The target is a (+)-neomenthol dehydrogenase-like protein from commelinids, possibly a single domain of it.

Target sequence: MEGAIHTATSKMTALVTGANKGIGLEICRQLLSKGVMVILTARDEQRGLAAVANLQASGAFDSDVLFHQLDVADSVSVASLADFIRDQFGKLDVLVNNAGVSGLPLRPEILSSFKQVVSQNFVL

Starting minibinder sequence: DDDDDDENEKLFKEFKKYYFILDKLEKKVKDESLRREIKNLKRAVIQMEEKGKKEPEKARFYVDVFEIFFDLILKIVKEYLKQ

Computed backbone of the complex, before any changes:
Amino acid sequence: MEGAIHTATSKMTALVTGANKGIGLEICRQLLSKGVMVILTARDEQRGLAAVANLQASGAFDSDVLFHQLDVADSVSVASLADFIRDQFGKLDVLVNNAGVSGLPLRPEILSSFKQVVSQNFVL
Amino acid sequence: DDDDDDENEKLFKEFKKYYFILDKLEKKVKDESLRREIKNLKRAVIQMEEKGKKEPEKARFYVDVFEIFFDLILKIVKEYLKQ
């Protein structure tokens, strides 16, 4: 009973796109150190899971980082993630669009899919 | 109630200071990708100020999150300017 409440709602939640390496991975680490729950996303599941393991091994909280696959160019992938966030957390406080750093900006239809779960918080 | 207003006022003054610093950094940096990140943070300052006014109880959280990105961009810009 208490575990589900702590996992789902007690922390602010951030989604970081393109986060399996580089600046995105470091952003995840910094958010975790501030007590923020992080959904780390990447196109490649294997690389994303390795990134989560890296964060967990480096002293970040084990239960505060999750991987979810995301291809920002694939509307089905985006819808699947939006549903996951709604079902598991009910909200998303921060959206970090790190994929735009790599030259792949979030398209407006992708952002609208996340609006169902984003409480008008940051889009970086 | 008065104490809450004063504390939030100090936080919002910090947002304006961060915006001016980011504006100065943007003008020093010529790398287009890094300039884009600085512009994103300038936009984030405005969003945090607006969100903090609407949700004063969360203003501290917004500052804490922003400072993560601000400190990171400062480190990146400092390294960029060494070259």

All structures and binding effects described here come from computational prediction, and none has been measured.

The first trial introduces D64M in helix 3 of the binder, and predicted binding is stronger. Asp64 only grazes the target's Lys34, whereas Met64 packs against it. Although lysine ends in a positive charge, its long hydrocarbon stem can support a nonpolar neighbor, which may explain the advantage of methionine. Nearby, binder Ile68 loses its contact with Lys34, and binder Leu72 gains one with target Glu26. This variant becomes the parent sequence, the design on which further mutations are made.

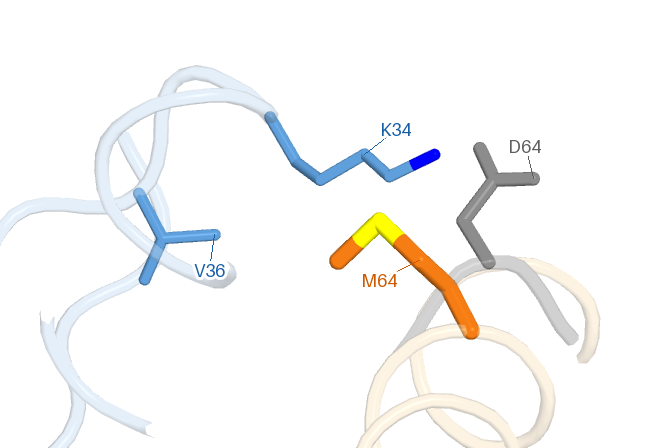
D64M beside target Lys34 and Val36, with the old side chain in gray, the new one in orange and target residues in blue. These views use one predicted model apiece and draw its polar contacts as dashes; the discussion ignores those that don't recur across predictions.

The next mutation, F61L, lies one turn earlier in the helix and is expected to reduce affinity. In the parent sequence, Phe61 rests on a mostly nonpolar patch formed by target Met12, Val36, Asp93 and Val94. The variant cannot be placed reliably on the target, so its contacts are unknown. Leucine is also hydrophobic, but it probably cannot cover the patch as a broad aromatic ring does. Phe61 stays.

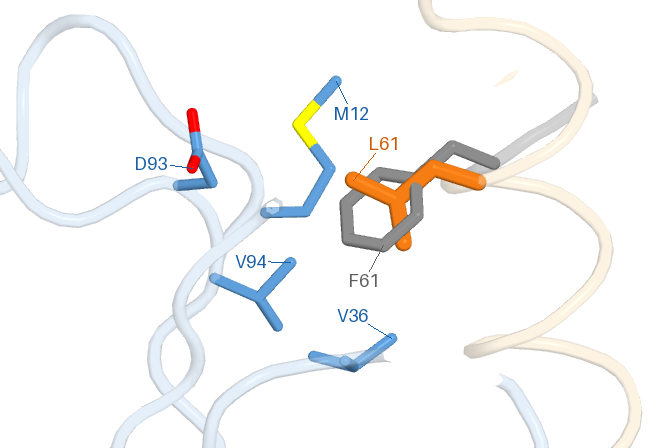
F61L with target Met12, Val36, Asp93 and Val94.

At the adjacent position, Y62T is predicted to destabilize the complex greatly. Tyr62 has no persistent target contact in the current parent sequence, and the variant has no well-defined binding mode, so contacts do not explain the loss. One possibility is that threonine, small and branched at its β-carbon, cannot take over a structural role that tyrosine fits closely. The mutation is discarded.

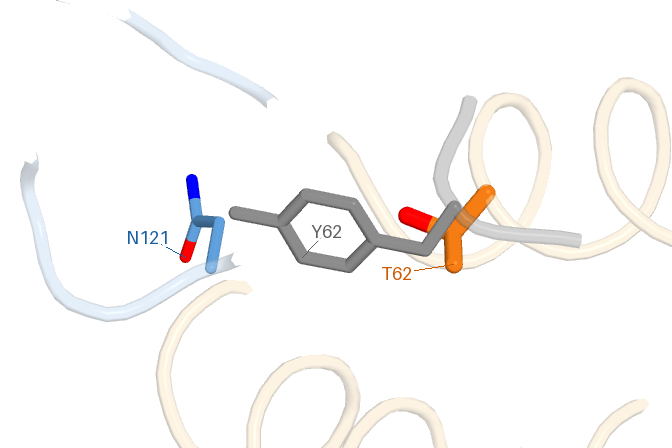
Y62T superimposed on the parent pose, near target Asn121.

The fourth trial combines mutations in helices 2 and 3, K51T/I68N, and predicted binding is much weaker. In the parent, Lys51 lies against target Gln120 and Asn121, while Ile68 meets Gln30 and Leu31 on a target helix. Threonine has less reach than lysine, and asparagine would bring a polar amide next to the nonpolar Leu31. Either could be costly, but the variant yields no dependable model and the effects cannot be separated. Neither mutation is kept.

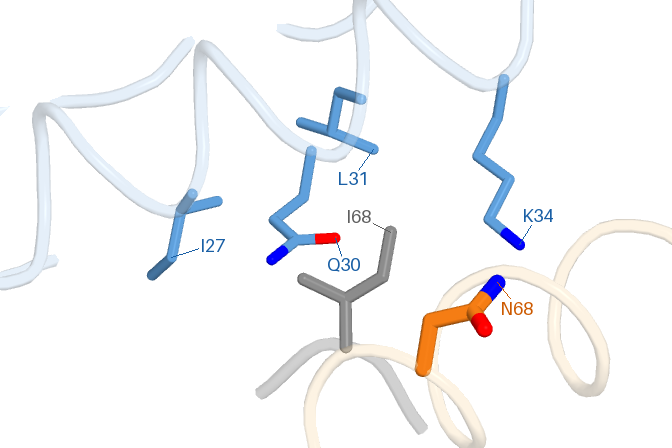
I68N overlaid on the parent pose, with target Ile27, Gln30, Leu31 and Lys34.

I68Y/L72W, on successive turns of helix 3, is predicted to be strongly deleterious. Binder Ile68 and Leu72 lie along the same target helix, the former against Gln30 and Leu31 and the latter against Glu26 and Ile27. Where the new rings would sit is uncertain, but closely packed helices leave little spare room, and larger side chains may force them apart. The parent sequence is unchanged.

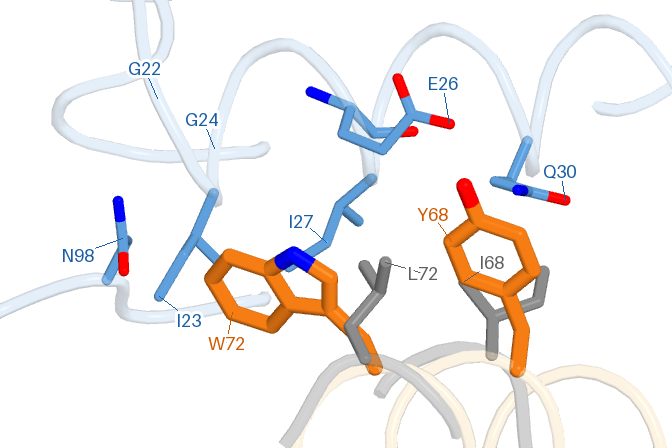
I68Y/L72W placed on the parent pose, with target residues including Ile23, Glu26, Ile27 and Gln30.

The sixth trial makes I68Y alone, which is expected to reduce affinity sharply. Tyrosine at this position is therefore sufficient for a large predicted loss, while the effect of Trp72 remains unknown. No clear binding geometry emerges, but a plausible inference is that a long, rigid ring fits poorly where isoleucine meets target Gln30 and Leu31. Ile68 is retained.

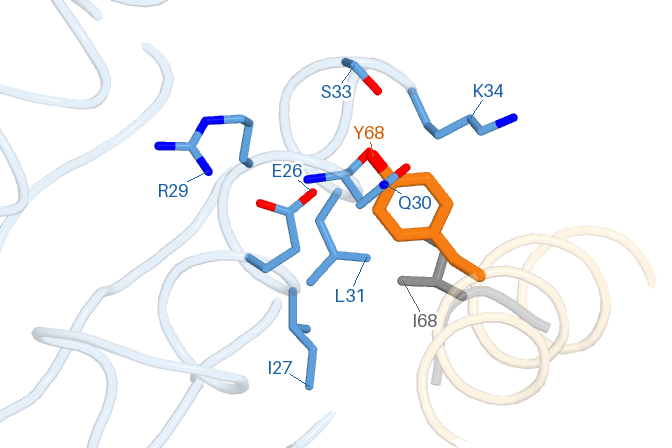
I68Y superimposed on the parent pose, with target residues including Ile27, Gln30, Leu31 and Lys34.

In helix 2, R43I is predicted to be neutral. Neither the arginine nor the isoleucine makes a lasting contact with the target. A hydrophobic side chain generally helps binding when it is buried against a partner, and this one appears to find none. The parent sequence keeps Arg43.

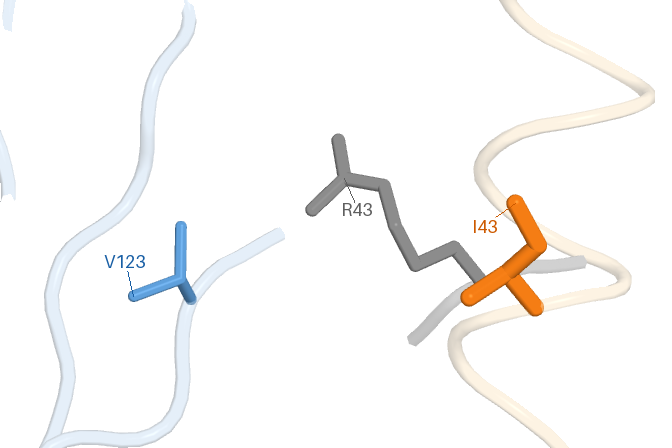
R43I near target Val123.

The eighth trial, N40D/Y62W, is predicted to destabilize the complex severely. Neither Asn40 in helix 2 nor Tyr62 in helix 3 consistently touches the target in the parent, and the variant's position is unresolved, so the contacts offer no explanation. The added negative charge, the larger ring or both could be responsible. Both mutations are rejected.

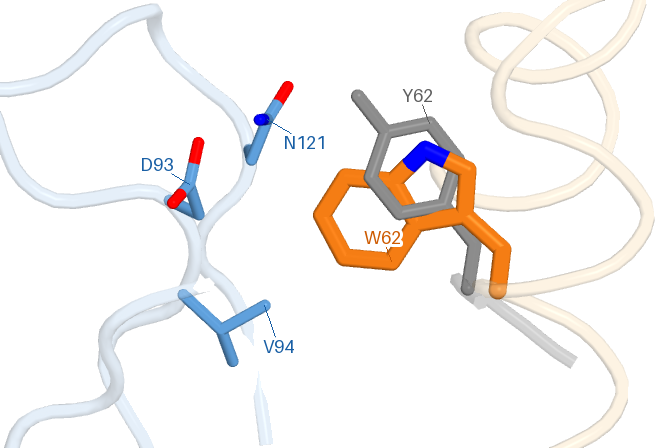
Y62W overlaid on the parent pose, with target Asp93, Val94 and Asn121.

With M64R/I68V, both in helix 3, predicted binding is far weaker. Arginine would put a positive charge where Met64 packs against the positively charged target Lys34. Valine, one carbon smaller than isoleucine, might fall short of target Gln30 and Leu31. Both explanations are tentative because the mutations come together and the variant's placement is uncertain. The pair is dropped.

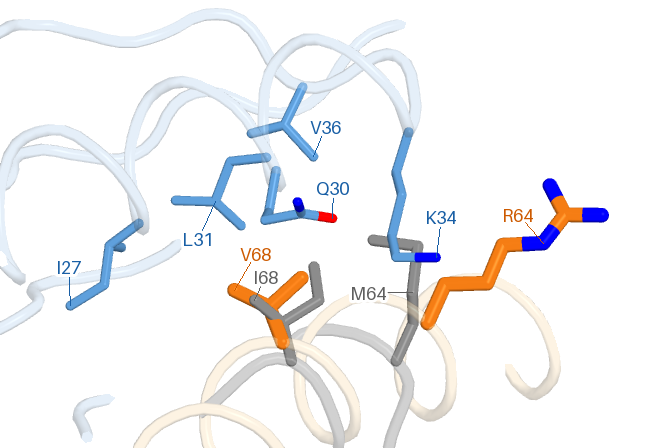
M64R/I68V with target Ile27, Gln30, Leu31, Lys34 and Val36.

The tenth trial makes Q47F/I68M, which is predicted to be deleterious. In the parent, Gln47 of helix 2 only brushes target Phe122 and Val123, and Ile68 sits against target Gln30 and Leu31. The new contacts cannot be modeled with confidence. Methionine preserves the nonpolar character of position 68 but not its branched shape. The losses that accompany asparagine, tyrosine, valine and now methionine suggest that this site suits isoleucine's shape, although only tyrosine is tested alone and Phe47 may contribute here. The parent sequence stands.

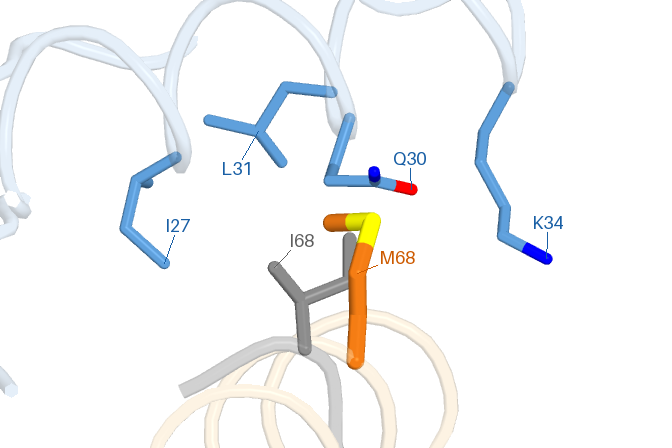
I68M with target Ile27, Gln30, Leu31 and Lys34.

Q47M/L72V leaves predicted binding essentially unchanged. Met47 exchanges glutamine's glancing contacts with target Phe122 and Val123 for an equally light one with Asn121. In helix 3, Leu72 lies against target Glu26 and Ile27, whereas Val72 meets target Ile23. The smaller side chain may be tolerated because it finds another nonpolar partner on the same helix, though the two mutations could also offset each other. Neither is carried forward.

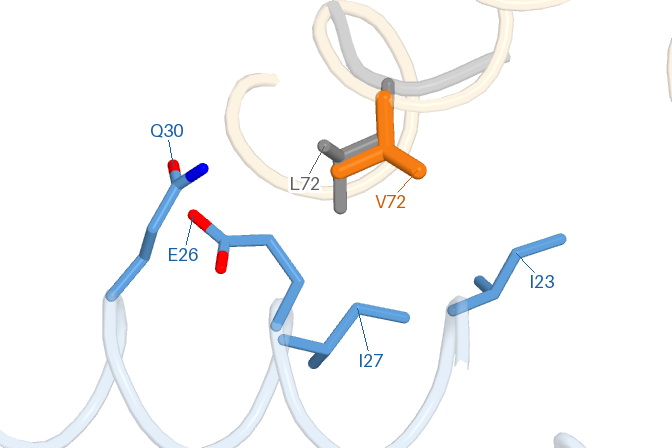
L72V with target Ile23, Glu26, Ile27 and Gln30.

The twelfth trial, E37N/I76P, is expected to enhance affinity. In the parent, Glu37 of helix 2 forms a hydrogen bond with the backbone of target Gly100, and Ile76 of helix 3 rests against target Ile23. Neither new residue maintains a target contact, but binder Ile73 now meets Ile23. Proline usually disrupts a helix, and here it may reshape the end of helix 3 in a way that brings Ile73 into play. The contacts alone do not account for the gain, and neither mutation can be credited separately. Both join Met64 in the new parent sequence.

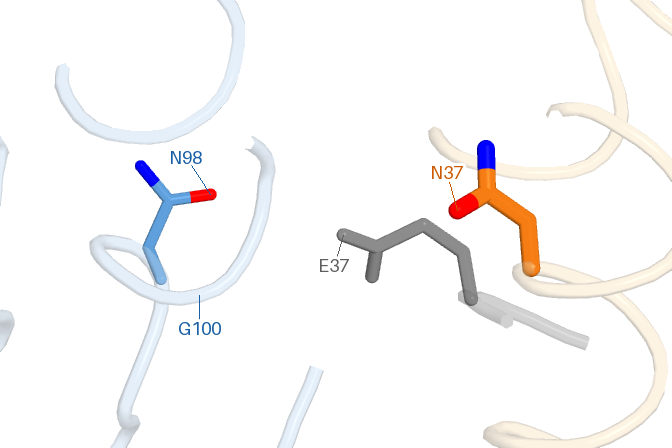
E37N with target Asn98 and Gly100.

E55N/F69D, which alters a loop and helix 3, is predicted to be roughly neutral. Glu55 grazes target Ser119, and Asn55 grazes Gln120 instead. Phe69 lies among target Ile27, Val96, Phe122 and Leu124, while Asp69 makes only faint contact with Ile27 and Leu124. Replacing a ring with a charge at such a hydrophobic site would ordinarily be costly. A new contact between binder Ala44 and target Leu124 may compensate in part, but the result is not fully explained. The parent sequence is retained.

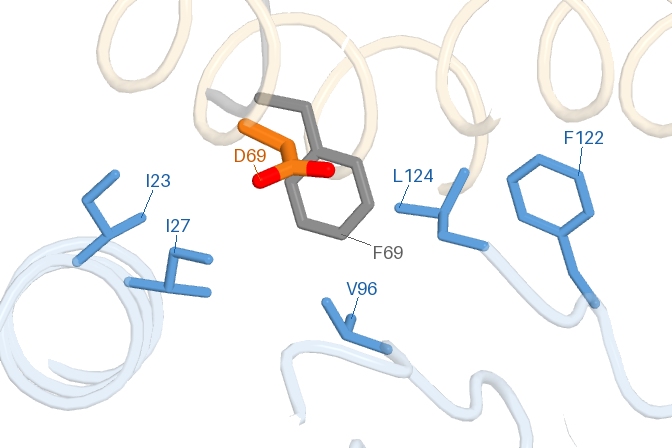
F69D with target Ile23, Ile27, Val96, Phe122 and Leu124.

The fourteenth trial introduces Y62W alone, and predicted binding is much weaker. In the present parent sequence, Tyr62 does engage the target, at Val94, Gln120 and Phe122. Trp62 keeps Val94, reaches target Leu124 and forms a hydrogen bond with the backbone of target Asp93, but the binder shifts. Although binder Met48 gains a contact with Leu124, binder Lys58 separates from target Met12, and binder Phe69 from target Ile27 and Leu124. The larger ring seems to fit only at the expense of packing elsewhere. Since threonine also fares badly, the position appears to favor tyrosine's size and shape, and Tyr62 stays.

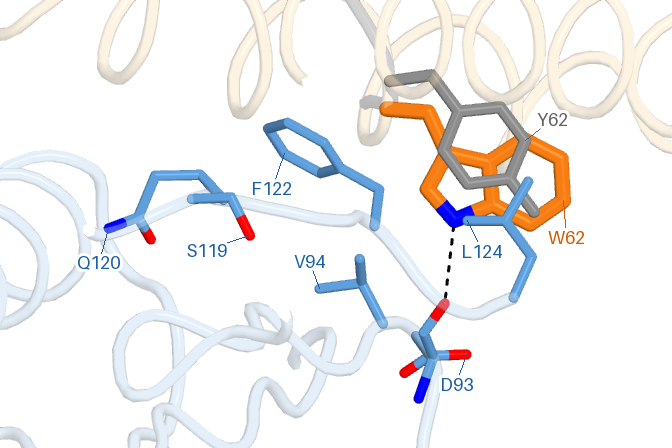
Y62W with target Asp93, Val94, Ser119, Gln120, Phe122 and Leu124.

R36E, a charge reversal in helix 2, is expected to have little effect on affinity. Neither side chain holds a contact with the target, which probably explains the tolerance. A hydrogen bond appears between binder Gln47 and the backbone of target Val123, but it brings no clear predicted benefit. The mutation is not adopted.

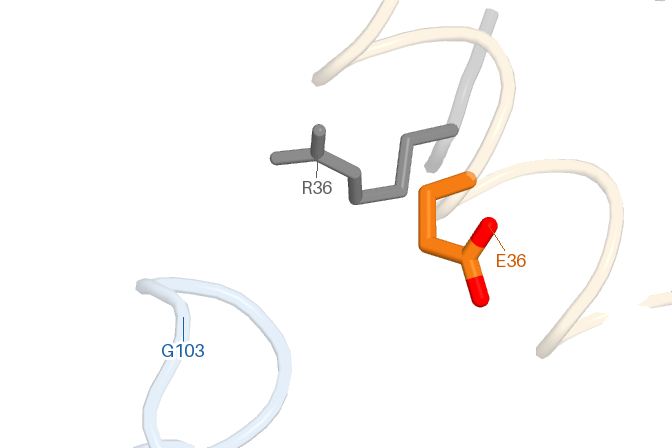
R36E near target Gly103.

The sixteenth trial, K51Q/F69I, is predicted to stabilize the complex. Lys51 forms a hydrogen bond with the backbone of target Ser119 and leans on Gln120, whereas Gln51 only skims these two residues. Ile69 preserves phenylalanine's contacts with target Val96, Phe122 and Leu124 but not with Ile27, and binder Ile73 loses its contact with target Ile23. The more compact isoleucine may settle better into the hydrophobic cluster. However, the contact changes are mostly losses and do not explain the gain, and neither mutation is tested alone. Both are kept.

The best design overall thus carries E37N/K51Q/D64M/F69I/I76P. Its predicted binding is far stronger than that of the starting design, and its interface is modeled with confidence.

Final minibinder sequence: DDDDDDENEKLFKEFKKYYFILDKLEKKVKDESLRRNIKNLKRAVIQMEEQGKKEPEKARFYVMVFEIIFDLILKPVKEYLKQ

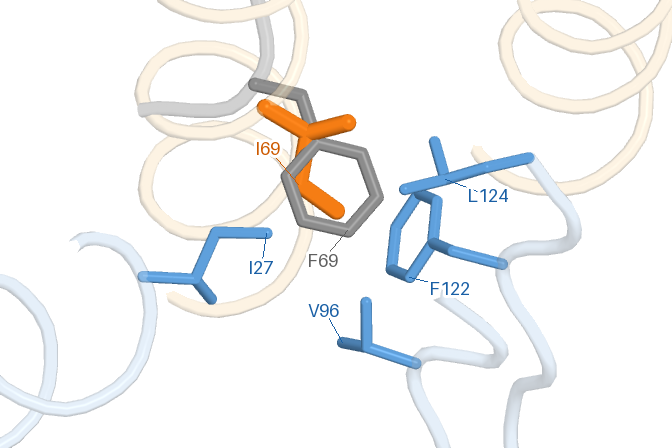
F69I with target Ile27, Val96, Phe122 and Leu124.



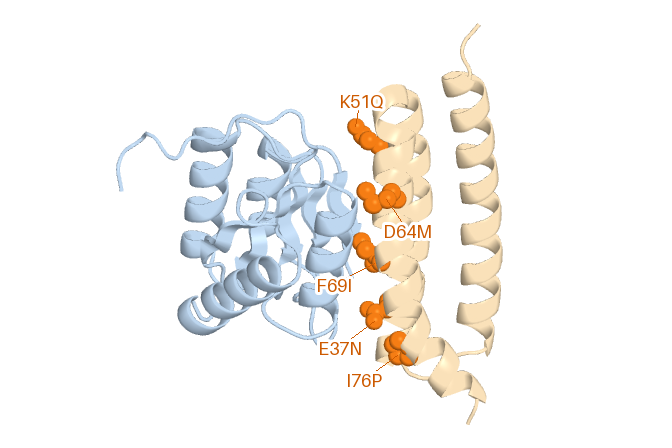
The whole final complex, with the target in pale blue, the binder in pale orange and side chains that differ from the start as orange spheres.

For this target, the predictions favor a binder whose helix 3 presents a largely nonpolar face with closely fitted side chains. They favor phenylalanine at position 61, over target Met12, Val36, Asp93 and Val94; tyrosine at 62, beside target Gln120; methionine at 64, against target Lys34; and isoleucine at 68, against target Gln30 and Leu31. In the best design, Ile69 covers target Val96, Phe122 and Leu124, supported by binder Ala44, Val65 and Phe66 on Phe122 and by binder Ile73 on Leu124. An aliphatic residue such as leucine suits position 72, along target Ile23, Glu26 and Ile27, while binder Lys58 lies against target Met12 and forms a salt bridge with target Asp93.

The predictions disfavor leucine at position 61, threonine or tryptophan at 62, and tyrosine at 68. Other replacements of Ile68, and arginine at 64, are also suspect, although that evidence comes from paired mutations. Binder positions 36 and 43 appear to matter little, and the hydrogen bonds from positions 37 and 51 to the target backbone seem dispensable, so the priority is to preserve the fit of helix 3.